Side-chain changes in a nanobody against a carboxymuconolactone decarboxylase family protein

The target was a carboxymuconolactone decarboxylase family protein from Bacteroidota.

Target sequence: MNNNSLQTFVDEAPEVQKAYAEFIKSLIADKGLDNKTKQLIYIGMKMIADDERAVKMHVLMAKNTGATRDEVKTTVLLGLSVIGMKAVSKYLPLVLESFDEN

Starting nanobody, numbered sequentially along the chain: QVQLVESGGGLVQAGGSLRLSCAASGRTSSINAMGWFRQAPGKERESVAAILFEFNDTHYADSVKGRFTISRDNSKNTVYLQMNSLKPEDTAVYYCAAGAGWEITEESKYQYWGQGTQVTVSS

The predicted pose of the binder on its target:
């Protein structure tokens, strides 16, 4: 991550950033899905948003919560019906490489 | 592949302050969380404070809330623990830890650990 963008948020809008962090804390704590499932869904959402860095980070998080290589692969493959070939031309190799790097 | 180096520990009188630092080096792009844990003699290691980089979300143990502040220097891959109003029961070895996950208070979810720095608070 470029460090300055998050620091700018903290510096320029500290009350909004604090409220945002508390909101995120609640989403992380929500019990509707276990953490592995949340991470797999986040991979899909961040791929749709075309956020490479977030996709790589959430692949590592998914792996740390017990997701298999096939589960991460399938998550990305579901993107074929949503964003087309970018799911496999860009994200499939990116995700599998990230998973394999540990 | 990530190395963590703590500094800033030492001996201090009750009521005093210390600032711990933890510098991360190596493959730091895989780090999404850093935290401080402590272990007093004869006790289990416990979470003290943690910060989740992705959202700048912080967490503190109840016993340190209002006295300790975790912060991050985004330009140096360094986190700090400012410890104010220190008490003898804060005496422990303090460990810096780094990981990728959202479970920032769970010891088992951290992949990288420093060697620890001793903090001793005398009455």
């Amino acid at each position: 991550m470029n460090n300055n963008s998050l620091q700018t948020f903290v510096d320029e809008a500290p009350e909004v950033q604090k409220a945002y962090a508390e909101f995120i804390k609640s989403l992380i704590a929500d019990k509707g899905l276990d953490n592995k499932t949340k991470q797999l869904i986040y991979i899909g959402m961040k791929m749709i948003a075309d956020d490479e860095r977030a996709v790589k980070m959430h692949v590592l998080m998914a792996k740390n919560t017990g997701a298999t290589r096939d589960e991460v692969k399938t998550t990305v493959l579901l993107g074929l019906s949503v964003i087309g070939m970018k799911a496999v031309s860009k994200y499939l190799p990116l995700v599998l490489e990230s998973f394999d790097e540990n | 592949q990530v190395q963590l180096v703590e500094s800033g520990g030492g001996l201090v009188q009750a009521g005093g302050s210390l600032r711990l630092s933890c510098a991360a080096s190596g493959r730091t792009s895989s780090i999404n969380a850093m935290g401080w844990f402590r272990q007093a003699p004869g006790k289990e290691r416990e979470s003290v404070a943690a910060i989740l980089f992705e959202f700048n979300d912080t967490h503190y143990a109840d016993s340190v809330k209002g006295r300790f502040t975790i912060s991050r220097d985004n330009s140096k891959n360094t986190v700090y623990l400012q410890m104010n109003s220190l008490k003898p029961e804060d005496t422990a070895v303090y460990y810096c830890a780094a990981g990728a996950g959202w479970e920032i208070t769970e010891e088992s979810k951290y992949q990288y650990w420093g060697q620890g720095t001793q903090v001793t608070v005398s009455s």

All structures and binding effects described here were predicted by computation, and none was measured.

The first variant changed the binder's arginine 27 to tyrosine in CDR1, phenylalanine 55 to leucine in CDR2 and glutamate 103 to threonine in CDR3, and was predicted to diminish binding greatly. Originally, Arg27 formed a salt bridge with target Glu101, Phe55 lay against target Tyr20 and Ile24, and Glu103 hydrogen-bonded to target Asn35. The variant could not be placed reliably on the target, and no single change could be blamed.

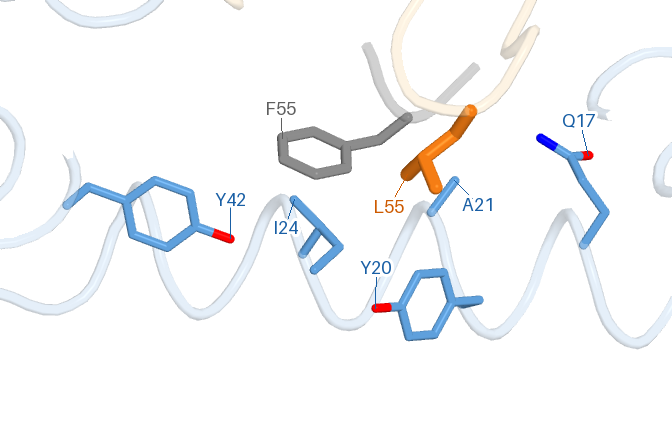
Phenylalanine 55 (gray, old) to leucine (orange, new), with target residues including Tyr20 and Ile24 in blue. These views use one predicted model apiece and draw its polar contacts as dashes; the text counts only contacts that most of the models share.

Changing arginine 27 to leucine and CDR2 glutamate 54 to arginine was also predicted to diminish binding greatly, again without a dependable model of the complex. Glu54 had hydrogen-bonded to target His58. A long cation may have fitted poorly there, but its effect could not be separated from that of Leu27. The starting design remained the running best.

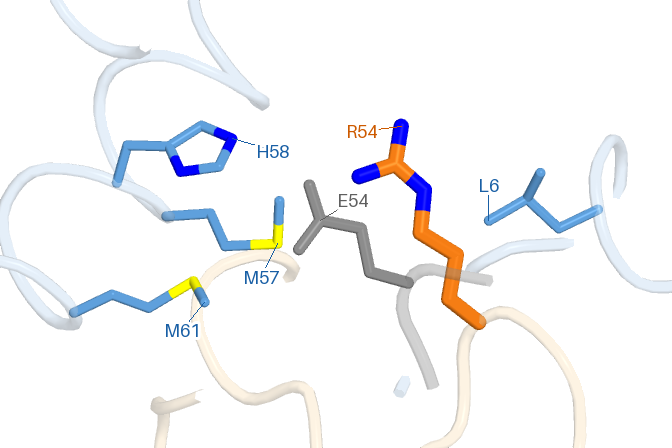
Glutamate 54 to arginine, with target Met57, His58 and Met61.

Serine 30 to arginine, in CDR1, was predicted to boost binding. Serine had only grazed target Met57 and Leu60, whereas arginine rested on Leu60 and formed a salt bridge with target Glu101. Its hydrocarbon stem and charged tip probably suited this pairing of a nonpolar patch and an acid. Although binder Asn56 lost contact with target Val10, the variant became the running best.

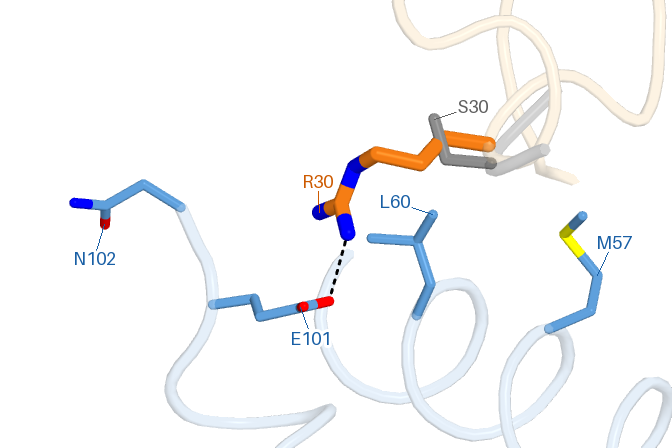
Serine 30 to arginine, with target Met57, Leu60 and Glu101.

A variant combining isoleucine 31 to valine in CDR1 with aspartate 57 to lysine and threonine 58 to glycine in CDR2 left predicted binding about the same. Position 31 still only brushed target Met57. Lys57 lay against target Ala21, Ile24 and Lys25, but Asp57's salt bridge and Thr58's backbone hydrogen bond to Lys25 disappeared, as did some contacts of binder Asn32 and Phe55. Gains and losses may have cancelled, and the changes were dropped.

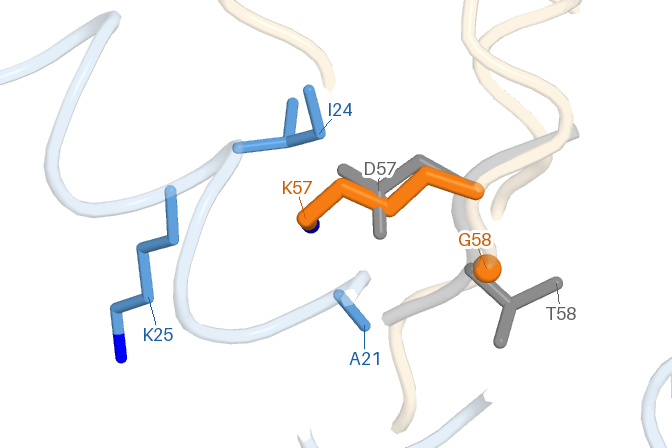
Aspartate 57 to lysine and threonine 58 to glycine, with target Ala21, Ile24 and Lys25 and the old binder overlaid on the new pose.

Aspartate 57 to leucine was predicted to boost binding. The salt bridge to target Lys25 gave way to packing against both Ile24 and Lys25. An exposed ion pair often barely repays the cost of shedding water, so an uncharged residue may have been the better neighbor for the isoleucine and the lysine's stem. Leu57 was carried forward.

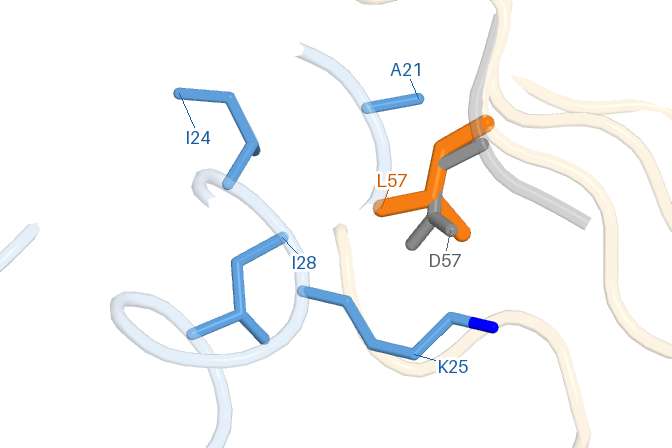
Aspartate 57 to leucine, with target Ile24, Lys25 and Ile28.

Predicted binding hardly moved when glutamate 54 was changed to glutamine. The amide hydrogen-bonded to target His58 as the acid had, suggesting that a negative charge was unnecessary here. The running best kept Glu54.

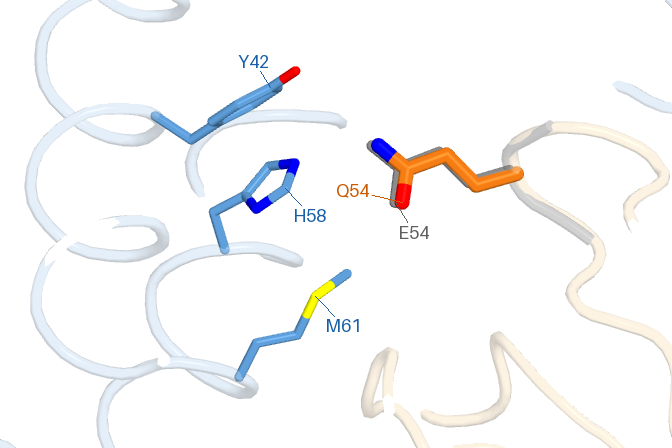
Glutamate 54 to glutamine, with target Tyr42, His58 and Met61.

Alanine 100 to proline, in CDR3, likewise made little difference to predicted binding. Proline preserved the contact with target Leu60 and reached Asn64, and hydrogen bonds appeared elsewhere. The extra contacts brought no evident benefit, and alanine stayed.

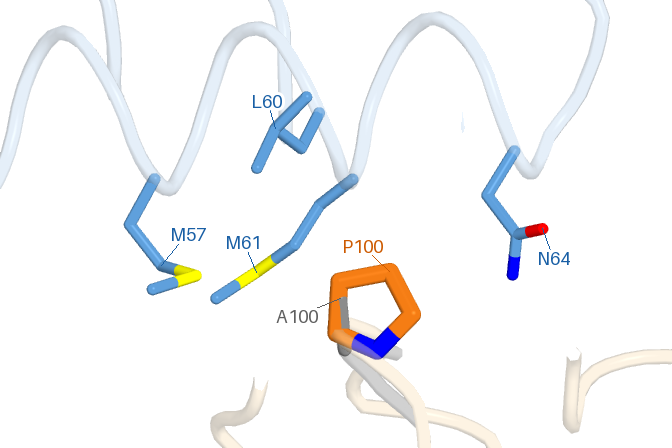
Alanine 100 to proline, with target Leu60 and Asn64.

Together, phenylalanine 55 to glutamine and threonine 58 to aspartate were predicted to diminish binding sharply. Gln55 still touched target Ile24 but traded packing against Tyr20 for a backbone hydrogen bond. Asp58 bonded to target Gln17, while binder Asn56 lost its hold on that residue and binder Ala100 left target Leu60. The new polar groups may have rearranged the interface unfavorably, and neither was kept.

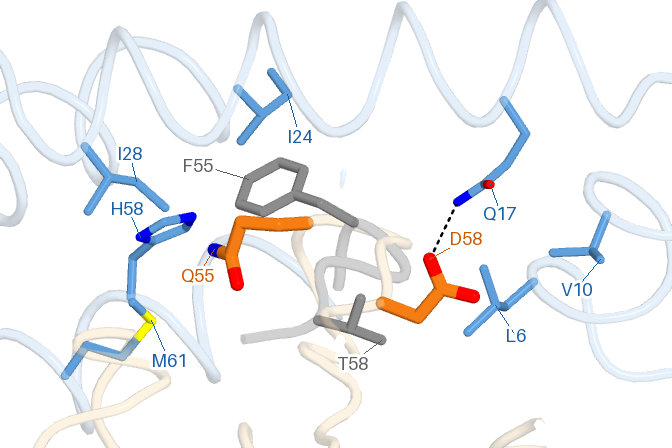
Phenylalanine 55 to glutamine and threonine 58 to aspartate, with target Gln17 and Ile24.

The next variant changed phenylalanine 55 to tyrosine, asparagine 56 to tyrosine and CDR3 glutamate 107 to proline, and was predicted to boost binding. Tyr55 retained the packing against target Tyr20 and Ile24. Tyr56 lay against target Val10, with a backbone hydrogen bond to Gln17 replacing asparagine's side-chain bond. Position 107 had no lasting target contact before or after. Binder Ala100 gained a backbone hydrogen bond to target Asn64, while contacts with target His58 were lost. The contacts did not single out a cause, and all three changes entered the running best.

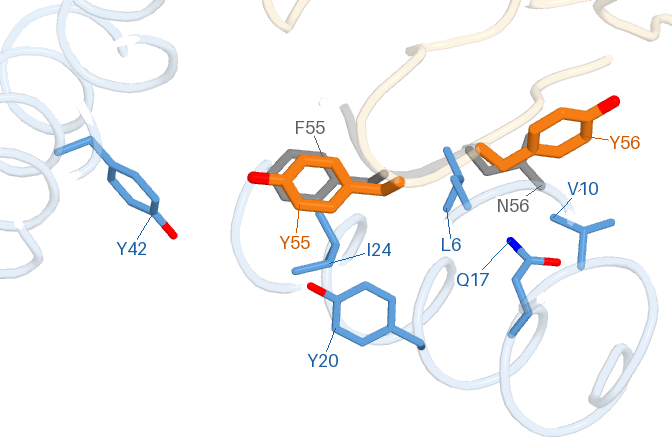
Phenylalanine 55 and asparagine 56 to tyrosines, with target Val10, Gln17, Tyr20 and Ile24.

Arginine 27 to glycine left predicted binding essentially unchanged and was not adopted. It removed a salt bridge to target Glu101 and a hydrogen bond to the backbone of Asn102. These were apparently dispensable, perhaps because binder Arg30 now also engaged Glu101.

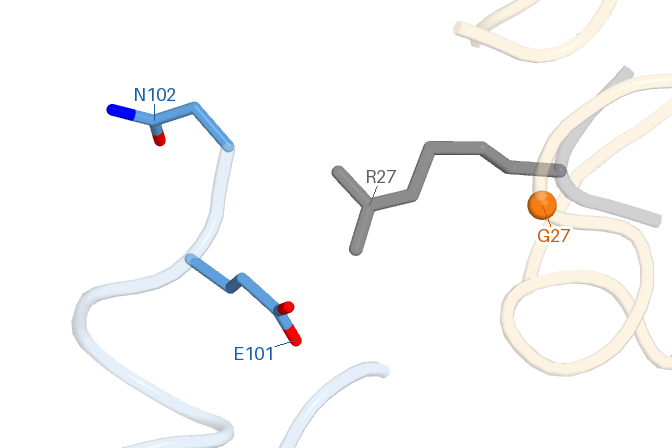
Arginine 27 to glycine, with target Glu101 and Asn102.

Changing alanine 100 to arginine was predicted to diminish binding. The backbone bond to target Asn64 survived and arginine lay against Leu60, so the contacts did not explain the loss. Since compact proline had been tolerated, length or charge may have been the burden. Ala100 was retained.

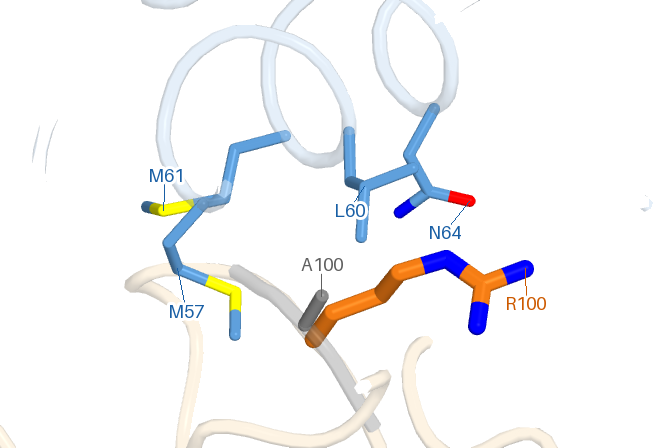
Alanine 100 to arginine, with target Leu60, Met61 and Asn64.

With leucine 57 changed to alanine, predicted binding held steady. Alanine touched target Lys25 but no longer Ile24, and binder Thr58 regained a backbone bond to Lys25. Leucine's earlier benefit may therefore have owed more to removing aspartate than to adding bulk. Leu57 stayed.

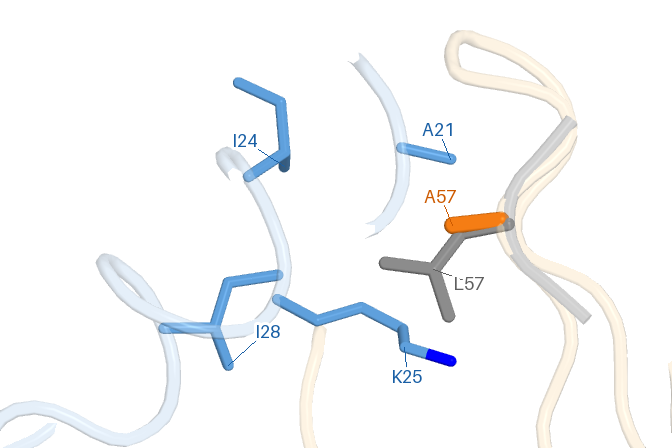
Leucine 57 to alanine, with target Ile24 and Lys25.

Serine 29 to glycine, in CDR1, had no clear effect on predicted binding and was set aside. Both residues merely skimmed target Met57, so there was probably little to lose.

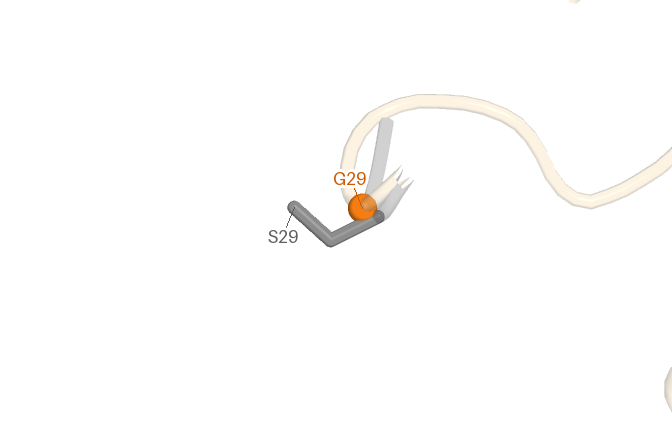
Serine 29 to glycine, with no target residue near enough to be drawn.

Tyrosine 55 to alanine was predicted to leave binding much as it was. Alanine still met target Tyr20 and Ile24 and kept the backbone bond to Gln17, although binder Tyr56 and Leu57 each gave up some contact. The ring thus seemed inessential in this background, but the running best retained it.

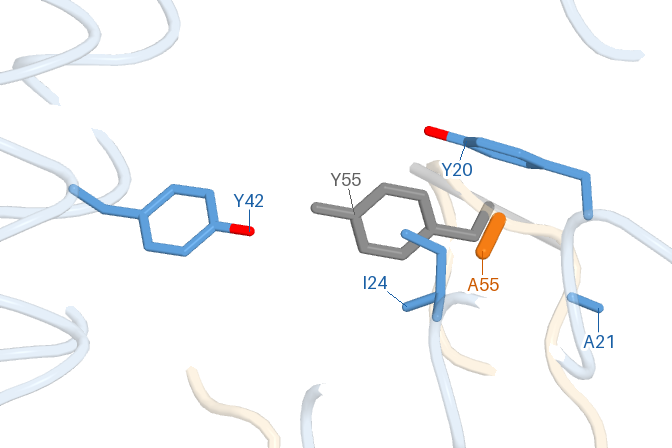
Tyrosine 55 to alanine, with target Tyr20 and Ile24.

Serine 29 to tyrosine, paired with glycine 101 to serine in CDR3, was predicted to boost binding. Unlike serine, Tyr29 reached target Glu101, lying against it and forming a hydrogen bond. Binder Ser101 only brushed target Met61 and Asn64, while binder Trp102 regained contact with target His58 and binder Gln111 bonded to Asn64. Either the tyrosine's reach or an adjustment of CDR3 could have helped, and both changes were kept.

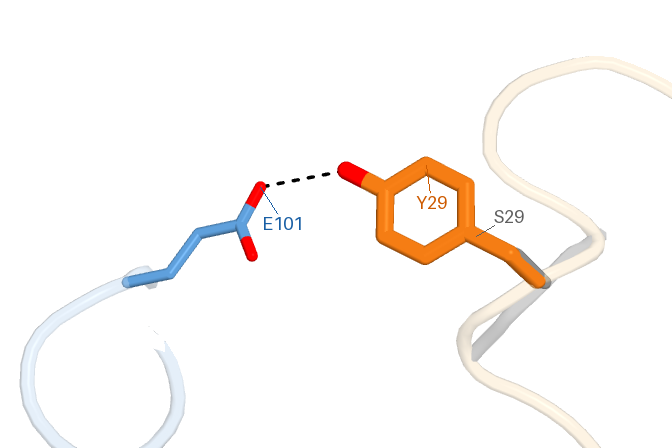
Serine 29 to tyrosine, with target Glu101.

Lysine 109 to arginine, in CDR3, produced no appreciable shift in predicted binding. Arginine kept the backbone bond to target Asn64, added a bond to that residue's backbone and touched Thr65. Ordering a flexible side chain may have offset these gains, and Lys109 remained.

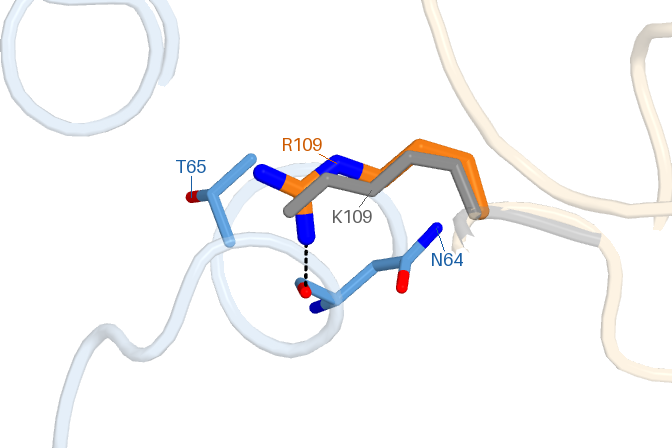
Lysine 109 to arginine, with target Asn64 and Thr65.

The best design overall carried Tyr29, Arg30, Tyr55, Tyr56, Leu57, Ser101 and Pro107, which together were predicted to boost binding greatly over the start, in a confidently modelled interface.

Final sequence: QVQLVESGGGLVQAGGSLRLSCAASGRTYRINAMGWFRQAPGKERESVAAILFEYYLTHYADSVKGRFTISRDNSKNTVYLQMNSLKPEDTAVYYCAAGASWEITEPSKYQYWGQGTQVTVSS

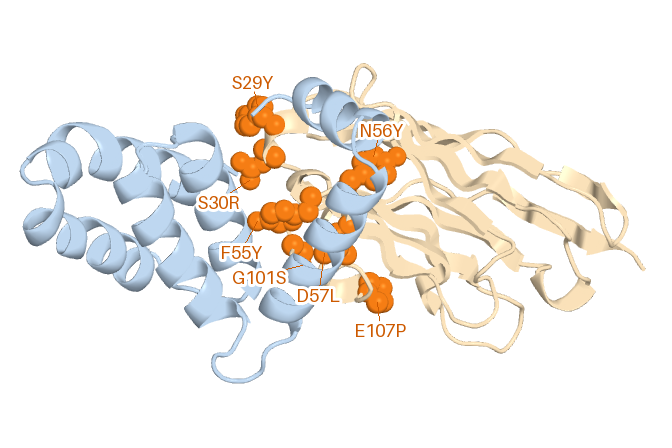
The final complex, with the target pale blue, the binder pale orange and side chains that differ from the start as orange spheres.

Against this target, the predictions favored a CDR1 with long side chains that reached target Glu101. Arg30, which also covered target Leu60, had the clearest support, while Tyr29 was tested only alongside binder Ser101. In CDR2 they favored a nonpolar residue over aspartate at 57, beside target Ile24 and Lys25. Tyrosines at 55 and 56, introduced with Pro107, suited the surface around target Val10, Tyr20 and Ile24, though alanine sufficed at 55. In CDR3 they favored a compact residue at 100, with backbone and side-chain hydrogen bonds from the loop to target Asn64. Binder Trp102 nestled among target Ile28, Lys38, Gln39, Tyr42, His58 and Met61 and looked like an aromatic anchor, although it was never varied, and neighboring Glu103 bonded to target Asn35.

The predictions disfavored arginine at binder position 100 and, as combinations only, Gln55 with Asp58, Leu27 with Arg54, and Tyr27 with Leu55 and Thr103.